# An antibody Fv against a bacterial head-tail adaptor protein

The target, a bacterial head-tail adaptor protein: MPAFSGALDLLFADPNLAQEAWHRDSEGQFTRIRIIMRRNDDVTTFGAARLVSETLRFDVRVSELPAPRPDEQILLGEETFLIQGEPIRDRERLIWTIEAAPA

The starting Fv, heavy and light chains: VH: QVQLVQSGAEVRKPGASVKVSCKASGDTLSNTWSSWVRQAPGQGLEWMGGIFPGAGFTNYAQAFQGRVTITANESTSTAYMELSSLRSEDTAIYYCAREGSGGPYMKYWGAGTLVTVSS VL: DIQMTQSPSTLSASIGDRVTITCRASEGVKNYLAWYQQKPGKAPKLLIYKASNLQSGAPSRFSGSGSGTDFTLTISSLQPDDFATYYCQQSYLLAETFGGGTKLEIK

Here is the predicted structure of the unmutated complex.
Amino acid sequence: MPAFSGALDLLFADPNLAQEAWHRDSEGQFTRIRIIMRRNDDVTTFGAARLVSETLRFDVRVSELPAPRPDEQILLGEETFLIQGEPIRDRERLIWTIEAAPA
Amino acid sequence: QVQLVQSGAEVRKPGASVKVSCKASGDTLSNTWSSWVRQAPGQGLEWMGGIFPGAGFTNYAQAFQGRVTITANESTSTAYMELSSLRSEDTAIYYCAREGSGGPYMKYWGAGTLVTVSS
Amino acid sequence: DIQMTQSPSTLSASIGDRVTITCRASEGVKNYLAWYQQKPGKAPKLLIYKASNLQSGAPSRFSGSGSGTDFTLTISSLQPDDFATYYCQQSYLLAETFGGGTKLEIK
């Protein structure tokens, strides 16, 4: 487990893969996180389709964000997003996959 | 325990700008949402905008877009609100407010700064 | 921005009365709703948070209820210290808007 989580830390530290965002919890506290945007796998959105999604889909390490909840806020650049639905944790409990829509 | 100390009363003419300060003691501004709320004489509370200083992120009420600028200096624990193109209708008490524990709710308030706009 | 509508705007009541004030949001705000009490010449004071949680130091005769779009503030037995103006506020979005207020007066 330590070696596997160490490899994840390197991925999330890479400025070509991950970017800074902030999470605001239900207690109003902001936490800096690093997110990796997920690619859109829907073929119908490729090319002339809607490549600019209204919804973010991203990964964040559980170590940075232990307990994300629906309706909590994500700040990315100058935009605010609301977490949609339940965040999905991977089998190893190292990564959250989160979907968030514009506020 | 957080105390918010606001700058003193201001008098301005229409068309001018005013900048009000709000200094927090006993804590920093960097990890919580800070807001500005005004109240015209005999009127209700009107949210103007807020800032998350840690990211430099601001959000403004639609009614004030283009006229209000909110900034913060983390090293002095001070937030600022500047309102431009003043009109007589901007005569009000301007409060700063800050969230505390228990959620995104304005637990701490300054005493208010009276801004009078008259010709 | 989410619009918050309070009613009534003015309420006359006697000491000992049960008082109810309502607040409606233009969009769902879940339980991200607060109530504030303001006395003349003073800053507002947080009274209820998370729609129903009593702020530390607030009298137990105050209670809040509701979720989504419809909320109420109740004072079970009105006391002299309760004559004030009450505001609801949503904090579901960072544009944290207020209701128009309810002035509670002595009948």
């Amino acid at each position: 487990m330590p070696a596997f989580s160490g490899a994840l830390d390197l991925l999330f530290a890479d400025p070509n893969l991950a970017q800074e965002a902030w999470h605001r919890d239900s207690e109003g506290q902001f936490t800096r996180i690093r997110i990796i945007m997920r690619r859109n796998d829907d073929v119908t959105t490729f090319g002339a389709a809607r490549l600019v999604s209204e919804t973010l889909r991203f990964d964040v390490r559980v170590s940075e964000l232990p307990a994300p909840r629906p309706d909590e806020q994500i700040l990315l650049g100058e935009e605010t997003f609301l977490i949609q639905g339940e965040p999905i944790r991977d089998r190893e409990r190292l990564i959250w996959t989160i979907e968030a829509a514009p506020a | 325990q957080v105390q918010l100390v606001q700058s003193g009363a201001e008098v301005r003419k229409p068309g001018a700008s005013v900048k009000v300060s709000c200094k927090a003691s006993g804590d920093t501004l960097s990890n919580t949402w800070s807001s500005w709320v005004r109240q015209a004489p005999g009127q209700g509370l009107e949210w103007m905008g807020g800032i998350f200083p840690g990211a430099g992120f601001t959000n403004y009420a639609q009614a004030f877009q283009g006229r209000v600028t909110i900034t913060a200096n983390e090293s002095t624990s001070t937030a600022y609100m500047e309102l431009s193109s003043l009109r007589s209708e901007d005569t009000a008490i301007y409060y700063c407010a800050r969230e505390g524990s228990g959620g995104p709710y304005m637990k701490y308030w300054g005493a208010g700064t009276l801004v009078t706009v008259s010709s | 921005d989410i619009q918050m509508t309070q009613s009534p705007s003015t309420l006359s009541a006697s000491i000992g009365d049960r008082v109810t004030i309502t607040c409606r949001a233009s969009e769902g705000v879940k339980n991200y709703l607060a109530w504030y009490q303001q006395k003349p010449g003073k800053a507002p004071k947080l009274l209820i948070y998370k729609a129903s949680n009593l702020q530390s130091g607030a009298p137990s005769r105050f209670s809040g209820s509701g979720s989504g779009t419809d909320f109420t503030l109740t004072i079970s037995s009105l006391q002299p210290d309760d004559f004030a103006t009450y505001y609801c506020q949503q904090s579901y979005l960072l544009a944290e808007t207020f209701g128009g207020g309810t002035k509670l007066e002595i009948k």

## The site

One stretch of the target offers aromatic W22 and F30, positively charged R24, and a turn carrying S26 and E27, followed by G28 and Q29. A second, from D71 to L82, mixes acidic and hydrophobic side chains, with A103 nearby.

Antibody numbering runs sequentially along each chain. Each candidate is compared with the parent, the best design so far. All structures and outcomes come from computer prediction, not from experiment.

## Contacts across both chains

The first candidate changes heavy-chain G to S at position 102 and is predicted to bind more weakly. In the parent, this CDR-H3 backbone hydrogen bonds to target E27. The candidate has no reliable pose, so the cause is unclear.

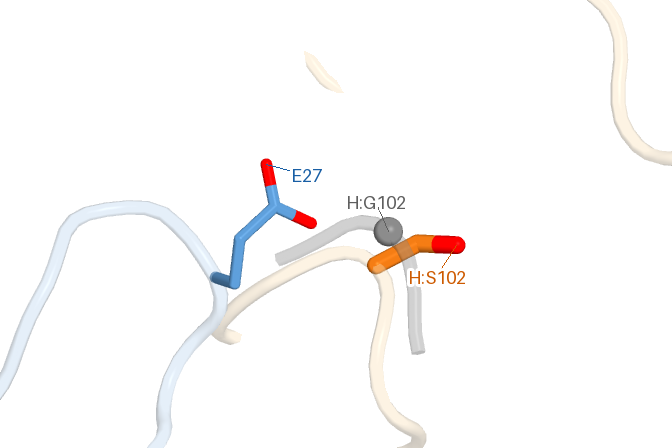
Heavy-chain G to S at position 102, overlaid on the parent's pose by target E27, with old side chains gray, new ones orange and target residues blue. The close-ups each come from a single predicted structure, whose polar contacts are dashed; the text follows the consensus of the predictions, so the two can differ.

Light-chain L to V at position 93 also gives weaker predicted binding. The leucine only grazes target Q73, L82 and A103. A shorter side chain may fall out of reach, but there is no dependable pose to check.

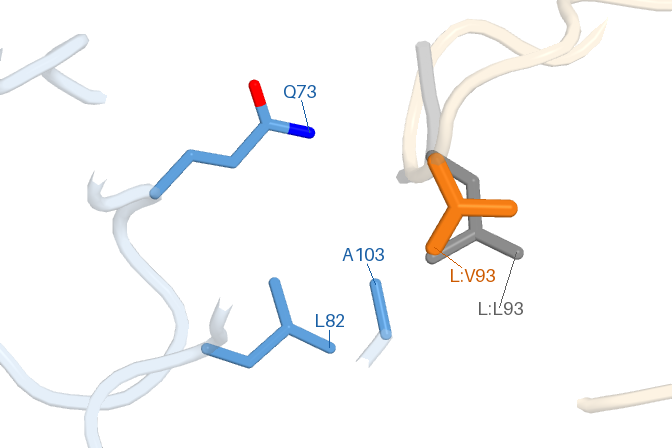
Light-chain L to V at position 93, with target Q73, L82 and A103.

The next candidate combines heavy-chain F to S at position 57 with light-chain Y to Q at position 92 and L to F at position 94. It is predicted to bind more weakly. In the parent, F57 rests on target L75 and E78, Y92 lies against D71 and L82 and hydrogen bonds to D71 and Q73, and L94 meets R24 and Q73. The candidate's placement is uncertain, and no mutation can be singled out.

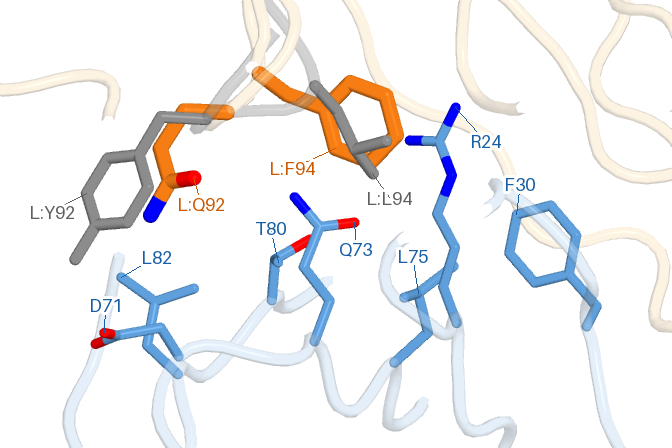
Light-chain Y to Q at position 92 and L to F at position 94, with target R24, D71, Q73 and L82.

Heavy-chain G to L at position 54, together with F to Y at position 57, lowers predicted affinity. G54 sits at the edge of target W22 and R32, where leucine may be too large. Alternatively, the new hydroxyl at 57 may be unwelcome near target L75. No trustworthy pose emerges to decide.

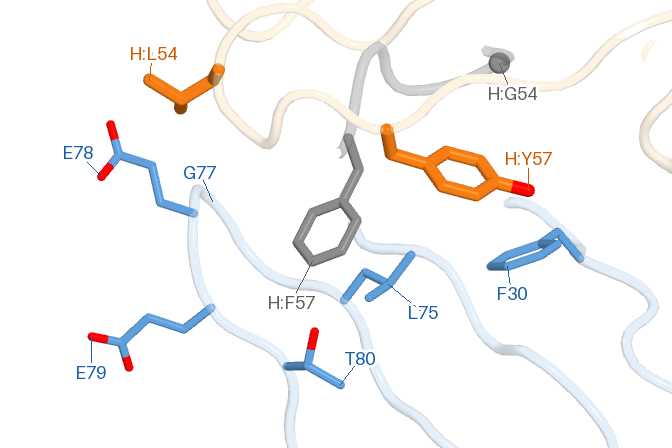
Heavy-chain G to L at position 54 and F to Y at position 57, with target F30, L75 and E78.

## Around W22 and S26

With heavy-chain F to L at position 52, the Fv is predicted to bind more tightly, and this becomes the parent. Leucine keeps the contacts with target W22 and F30, while heavy-chain N31 now reaches W22. The smaller side chain may let the loops settle around these rings. The gain comes even though light-chain Y92 stops packing against target D71 and light-chain E96 loses its salt bridge to target R24.

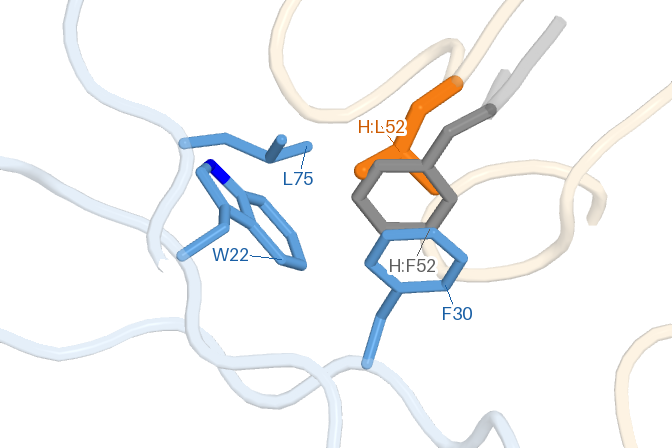
Heavy-chain F to L at position 52, with target W22, F30 and L75.

Heavy-chain G to A at position 54 tightens predicted binding and is carried forward. Glycine merely brushes target E20, W22 and R32, whereas alanine sits against W22. A methyl group seems to fill a small gap, consistent with the earlier leucine being too bulky, though that leucine was never tried alone.

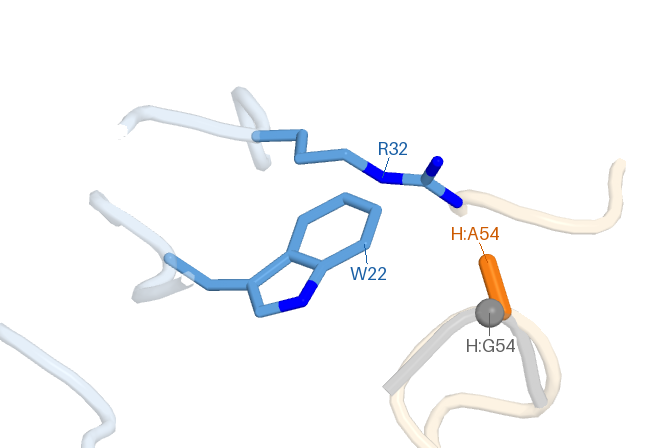
Heavy-chain G to A at position 54, with target W22 and R32.

Changing light-chain Y to E at position 32 weakens predicted binding. The tyrosine hydrogen bonds to the backbone of target S26, while glutamate finds no stable partner. Light-chain K50 takes over the S26 bond but gives up its salt bridge to target E27. Light-chain Y92 gains contacts, but heavy-chain N31 and light-chain L93 leave target W22 and Q73, respectively. Added negative charge probably suits this acidic turn poorly.

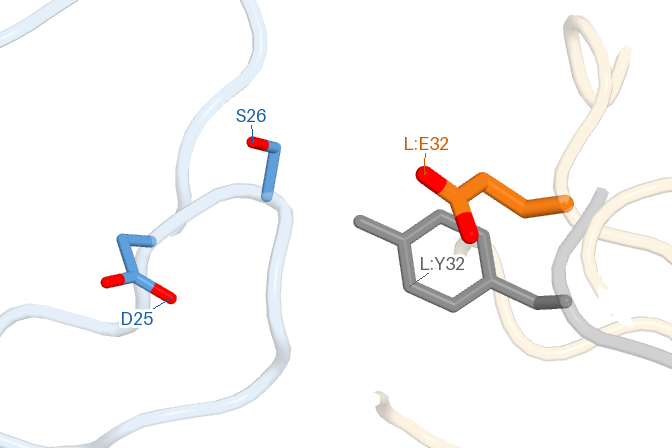
Light-chain Y to E at position 32, with target D25 and S26.

A candidate with heavy-chain N to K at position 31 is predicted to bind more weakly. Asparagine lies against target W22, but lysine only skims W22 and F30. Its long, charged side chain apparently settles less well on the ring.

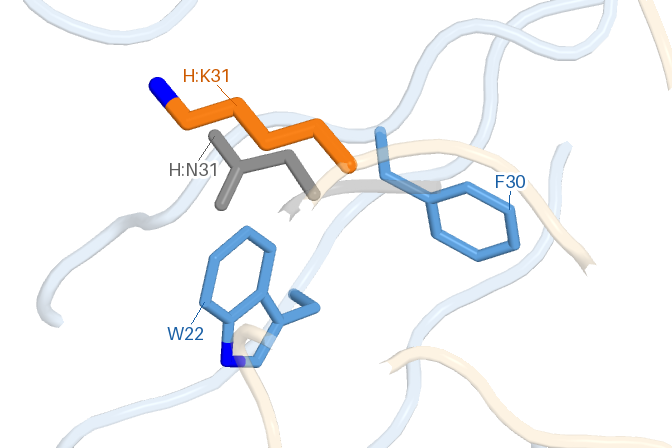
Heavy-chain N to K at position 31, with target W22 and F30.

## The E27 turn and its flanks

Heavy-chain G to R at position 102 and G to I at position 103 together raise predicted affinity, and both enter the parent. R102 presses against target E27, which the glycine hardly reached, and heavy-chain P104 joins it. Position 103 loses its backbone hydrogen bond to E27 and keeps only a faint contact. A positive side chain beside glutamate is a plausible source of the gain, but the mutations are not separated.

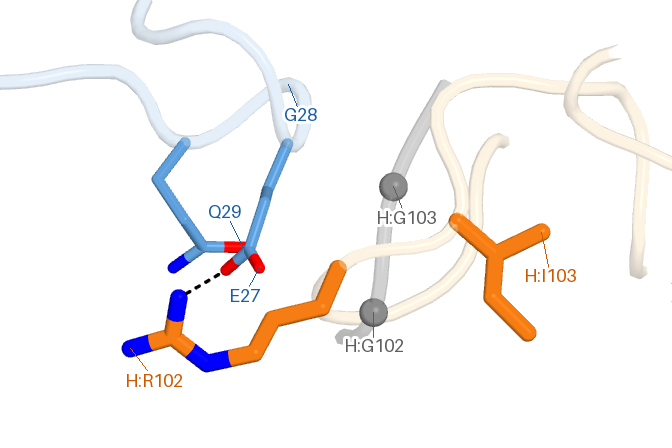
Heavy-chain G to R at position 102 and G to I at position 103, with target E27, G28 and Q29.

Pairing heavy-chain L to F at position 52 with R to K at position 102 gives weaker predicted binding. F52 contacts target W22 and F30 and adds L75, while K102 stays on E27 and makes a backbone hydrogen bond with Q29. Heavy-chain F57 gains target T80, but heavy-chain N31 loses W22. That loss mirrors the earlier result at 52, although lysine may also contribute.

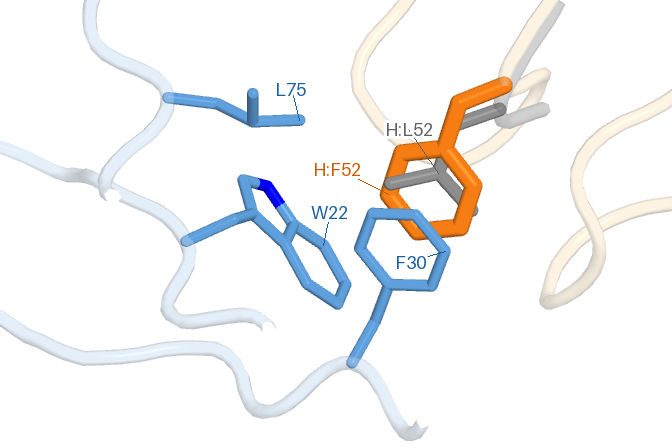
Heavy-chain L to F at position 52, with target W22, F30 and L75.

The next candidate carries heavy-chain N to G at position 31 and R to K at position 102, plus light-chain L to F at position 93. It is predicted to bind much more weakly. G31 loses target W22, K102 scarcely reaches E27, and F93 keeps L82 and A103 but drops Q73. Light-chain L94 also leaves target F30. New contacts from heavy-chain F57 and light-chain Y92 do not compensate, and the cost may be spread over several positions.

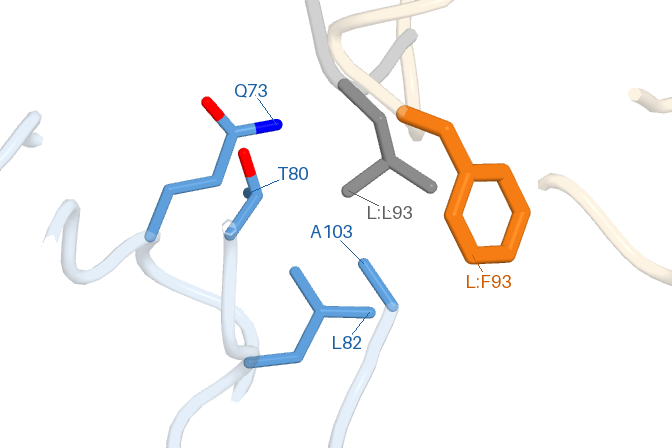
Light-chain L to F at position 93, with target Q73, L82 and A103.

## The heavy-chain loops beside W22 and F30

Three heavy-chain mutations come together: N to Y at position 31, T to Y at position 32 and S to Y at position 101. The candidate is predicted to bind more tightly and becomes the parent. Y31 maintains contact with target W22, and position 32 has no lasting target contact before or after. Y101 lies against target Q29, which serine only grazed. That added surface is a likely contributor, though it is not tested alone.

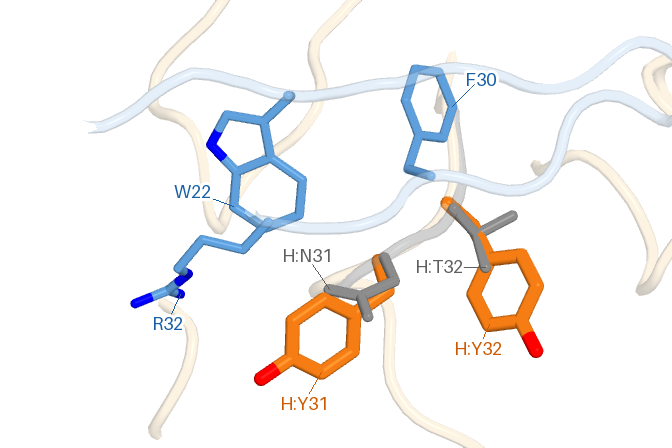
Heavy-chain N to Y at position 31 and T to Y at position 32, with target W22, F30 and R32.

Heavy-chain L to P at position 52 sharply reduces predicted affinity. The Fv adopts a different pose, with proline against target F30 and L75 and off W22. Proline restricts the backbone and has little reach, so it may both distort CDR-H2 and fail to span the two rings.

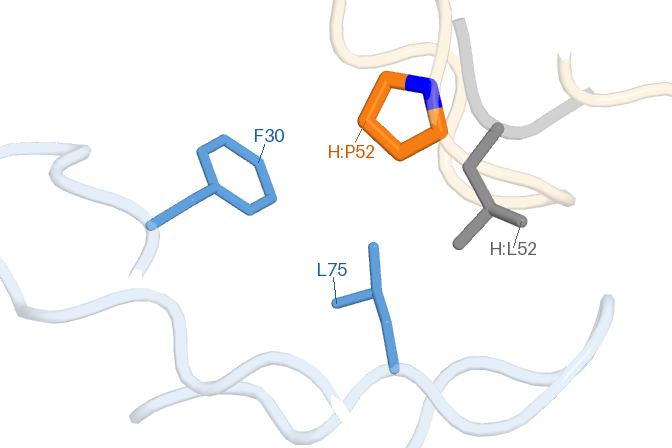
Heavy-chain L to P at position 52, with the parent overlaid on the new pose, beside target F30 and L75.

Heavy-chain T to S at position 28 and L to F at position 52, with light-chain Y to K at position 92, leave predicted binding about the same. Position 28 has no persistent target contact either way, and K92 gives up only a marginal one with target L82. F52 holds target W22 and F30. Heavy-chain F57 gains target T80, while heavy-chain R102 loses a backbone hydrogen bond with target Q29. Leucine's advantage at 52 may therefore depend on its surroundings. The parent stays.

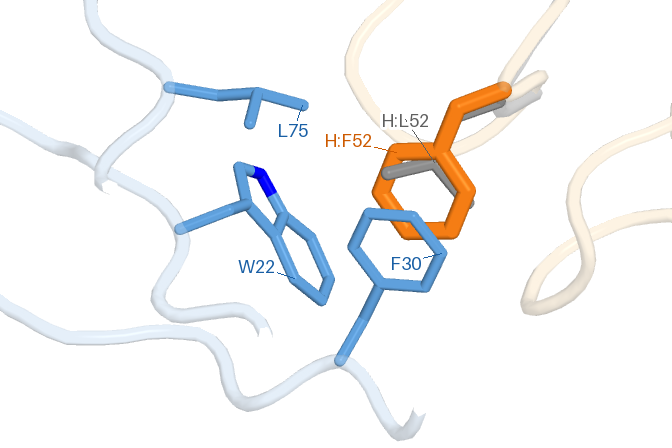
Heavy-chain L to F at position 52, with target W22, F30 and L75.

Heavy-chain Y to V at position 31 makes no clear difference to predicted binding, and the parent is kept. Valine also rests on target W22, although heavy-chain R102 again loses its hydrogen bond with Q29. Contact with W22 seems to matter more here than having an aromatic ring.

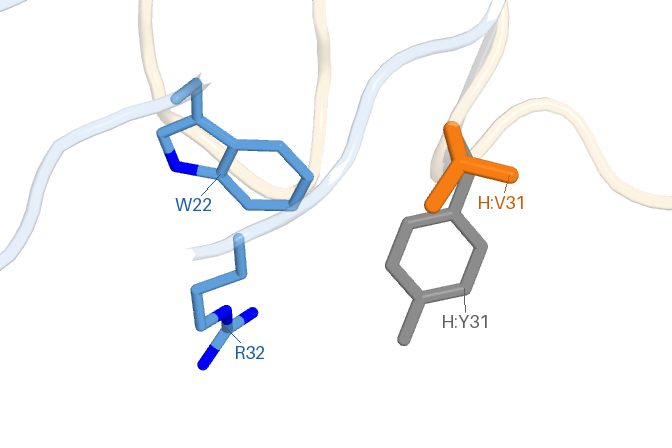
Heavy-chain Y to V at position 31, with target W22 and R32.

## What this target wants

The best design overall has heavy-chain Y31, Y32, L52, A54, Y101, R102 and I103, with the light chain unchanged. Its modelled interface is confident, and it is predicted to bind far more tightly than the starting Fv.

Its sequence: VH: QVQLVQSGAEVRKPGASVKVSCKASGDTLSYYWSSWVRQAPGQGLEWMGGILPAAGFTNYAQAFQGRVTITANESTSTAYMELSSLRSEDTAIYYCAREGYRIPYMKYWGAGTLVTVSS VL: DIQMTQSPSTLSASIGDRVTITCRASEGVKNYLAWYQQKPGKAPKLLIYKASNLQSGAPSRFSGSGSGTDFTLTISSLQPDDFATYYCQQSYLLAETFGGGTKLEIK

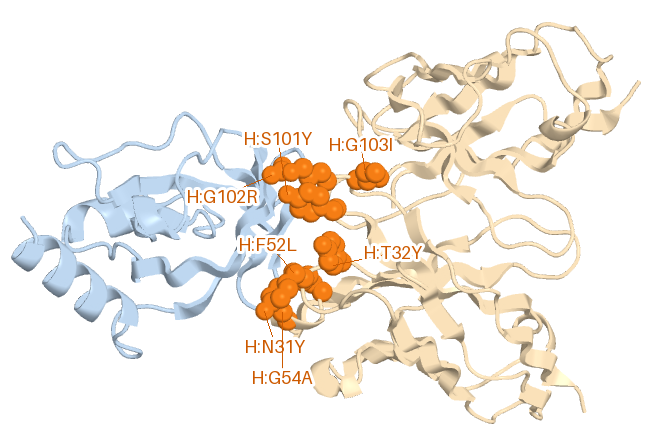
The final complex, with the target pale blue, the Fv pale orange and side chains that differ from the start as orange spheres.

The predictions favor close, uncharged packing around target W22 and F30: heavy-chain leucine at 52, alanines at 54 and 55, and tyrosine or valine at 31. At the turn, they favor heavy-chain R102, salt-bridged to target E27, and Y101 against Q29, though both arrive in combinations. Light-chain Y32 is worth keeping near target S26.

The final model also pairs heavy-chain E99 with target R24 and light-chain K30 with target D71, though neither is varied. Hydrophobic side chains cover the rest: heavy-chain F57 on target L75, E78 and E79, light-chain L93 on Q73, L82 and A103, and light-chain L94 on R24, F30 and L75.

The predictions argue against heavy-chain proline at 52, lysine at 31 and serine at 102, and against light-chain glutamate at 32 and valine at 93. Heavy-chain leucine at 54, glycine at 31 and lysine at 102 are also suspect, but appear only alongside other mutations.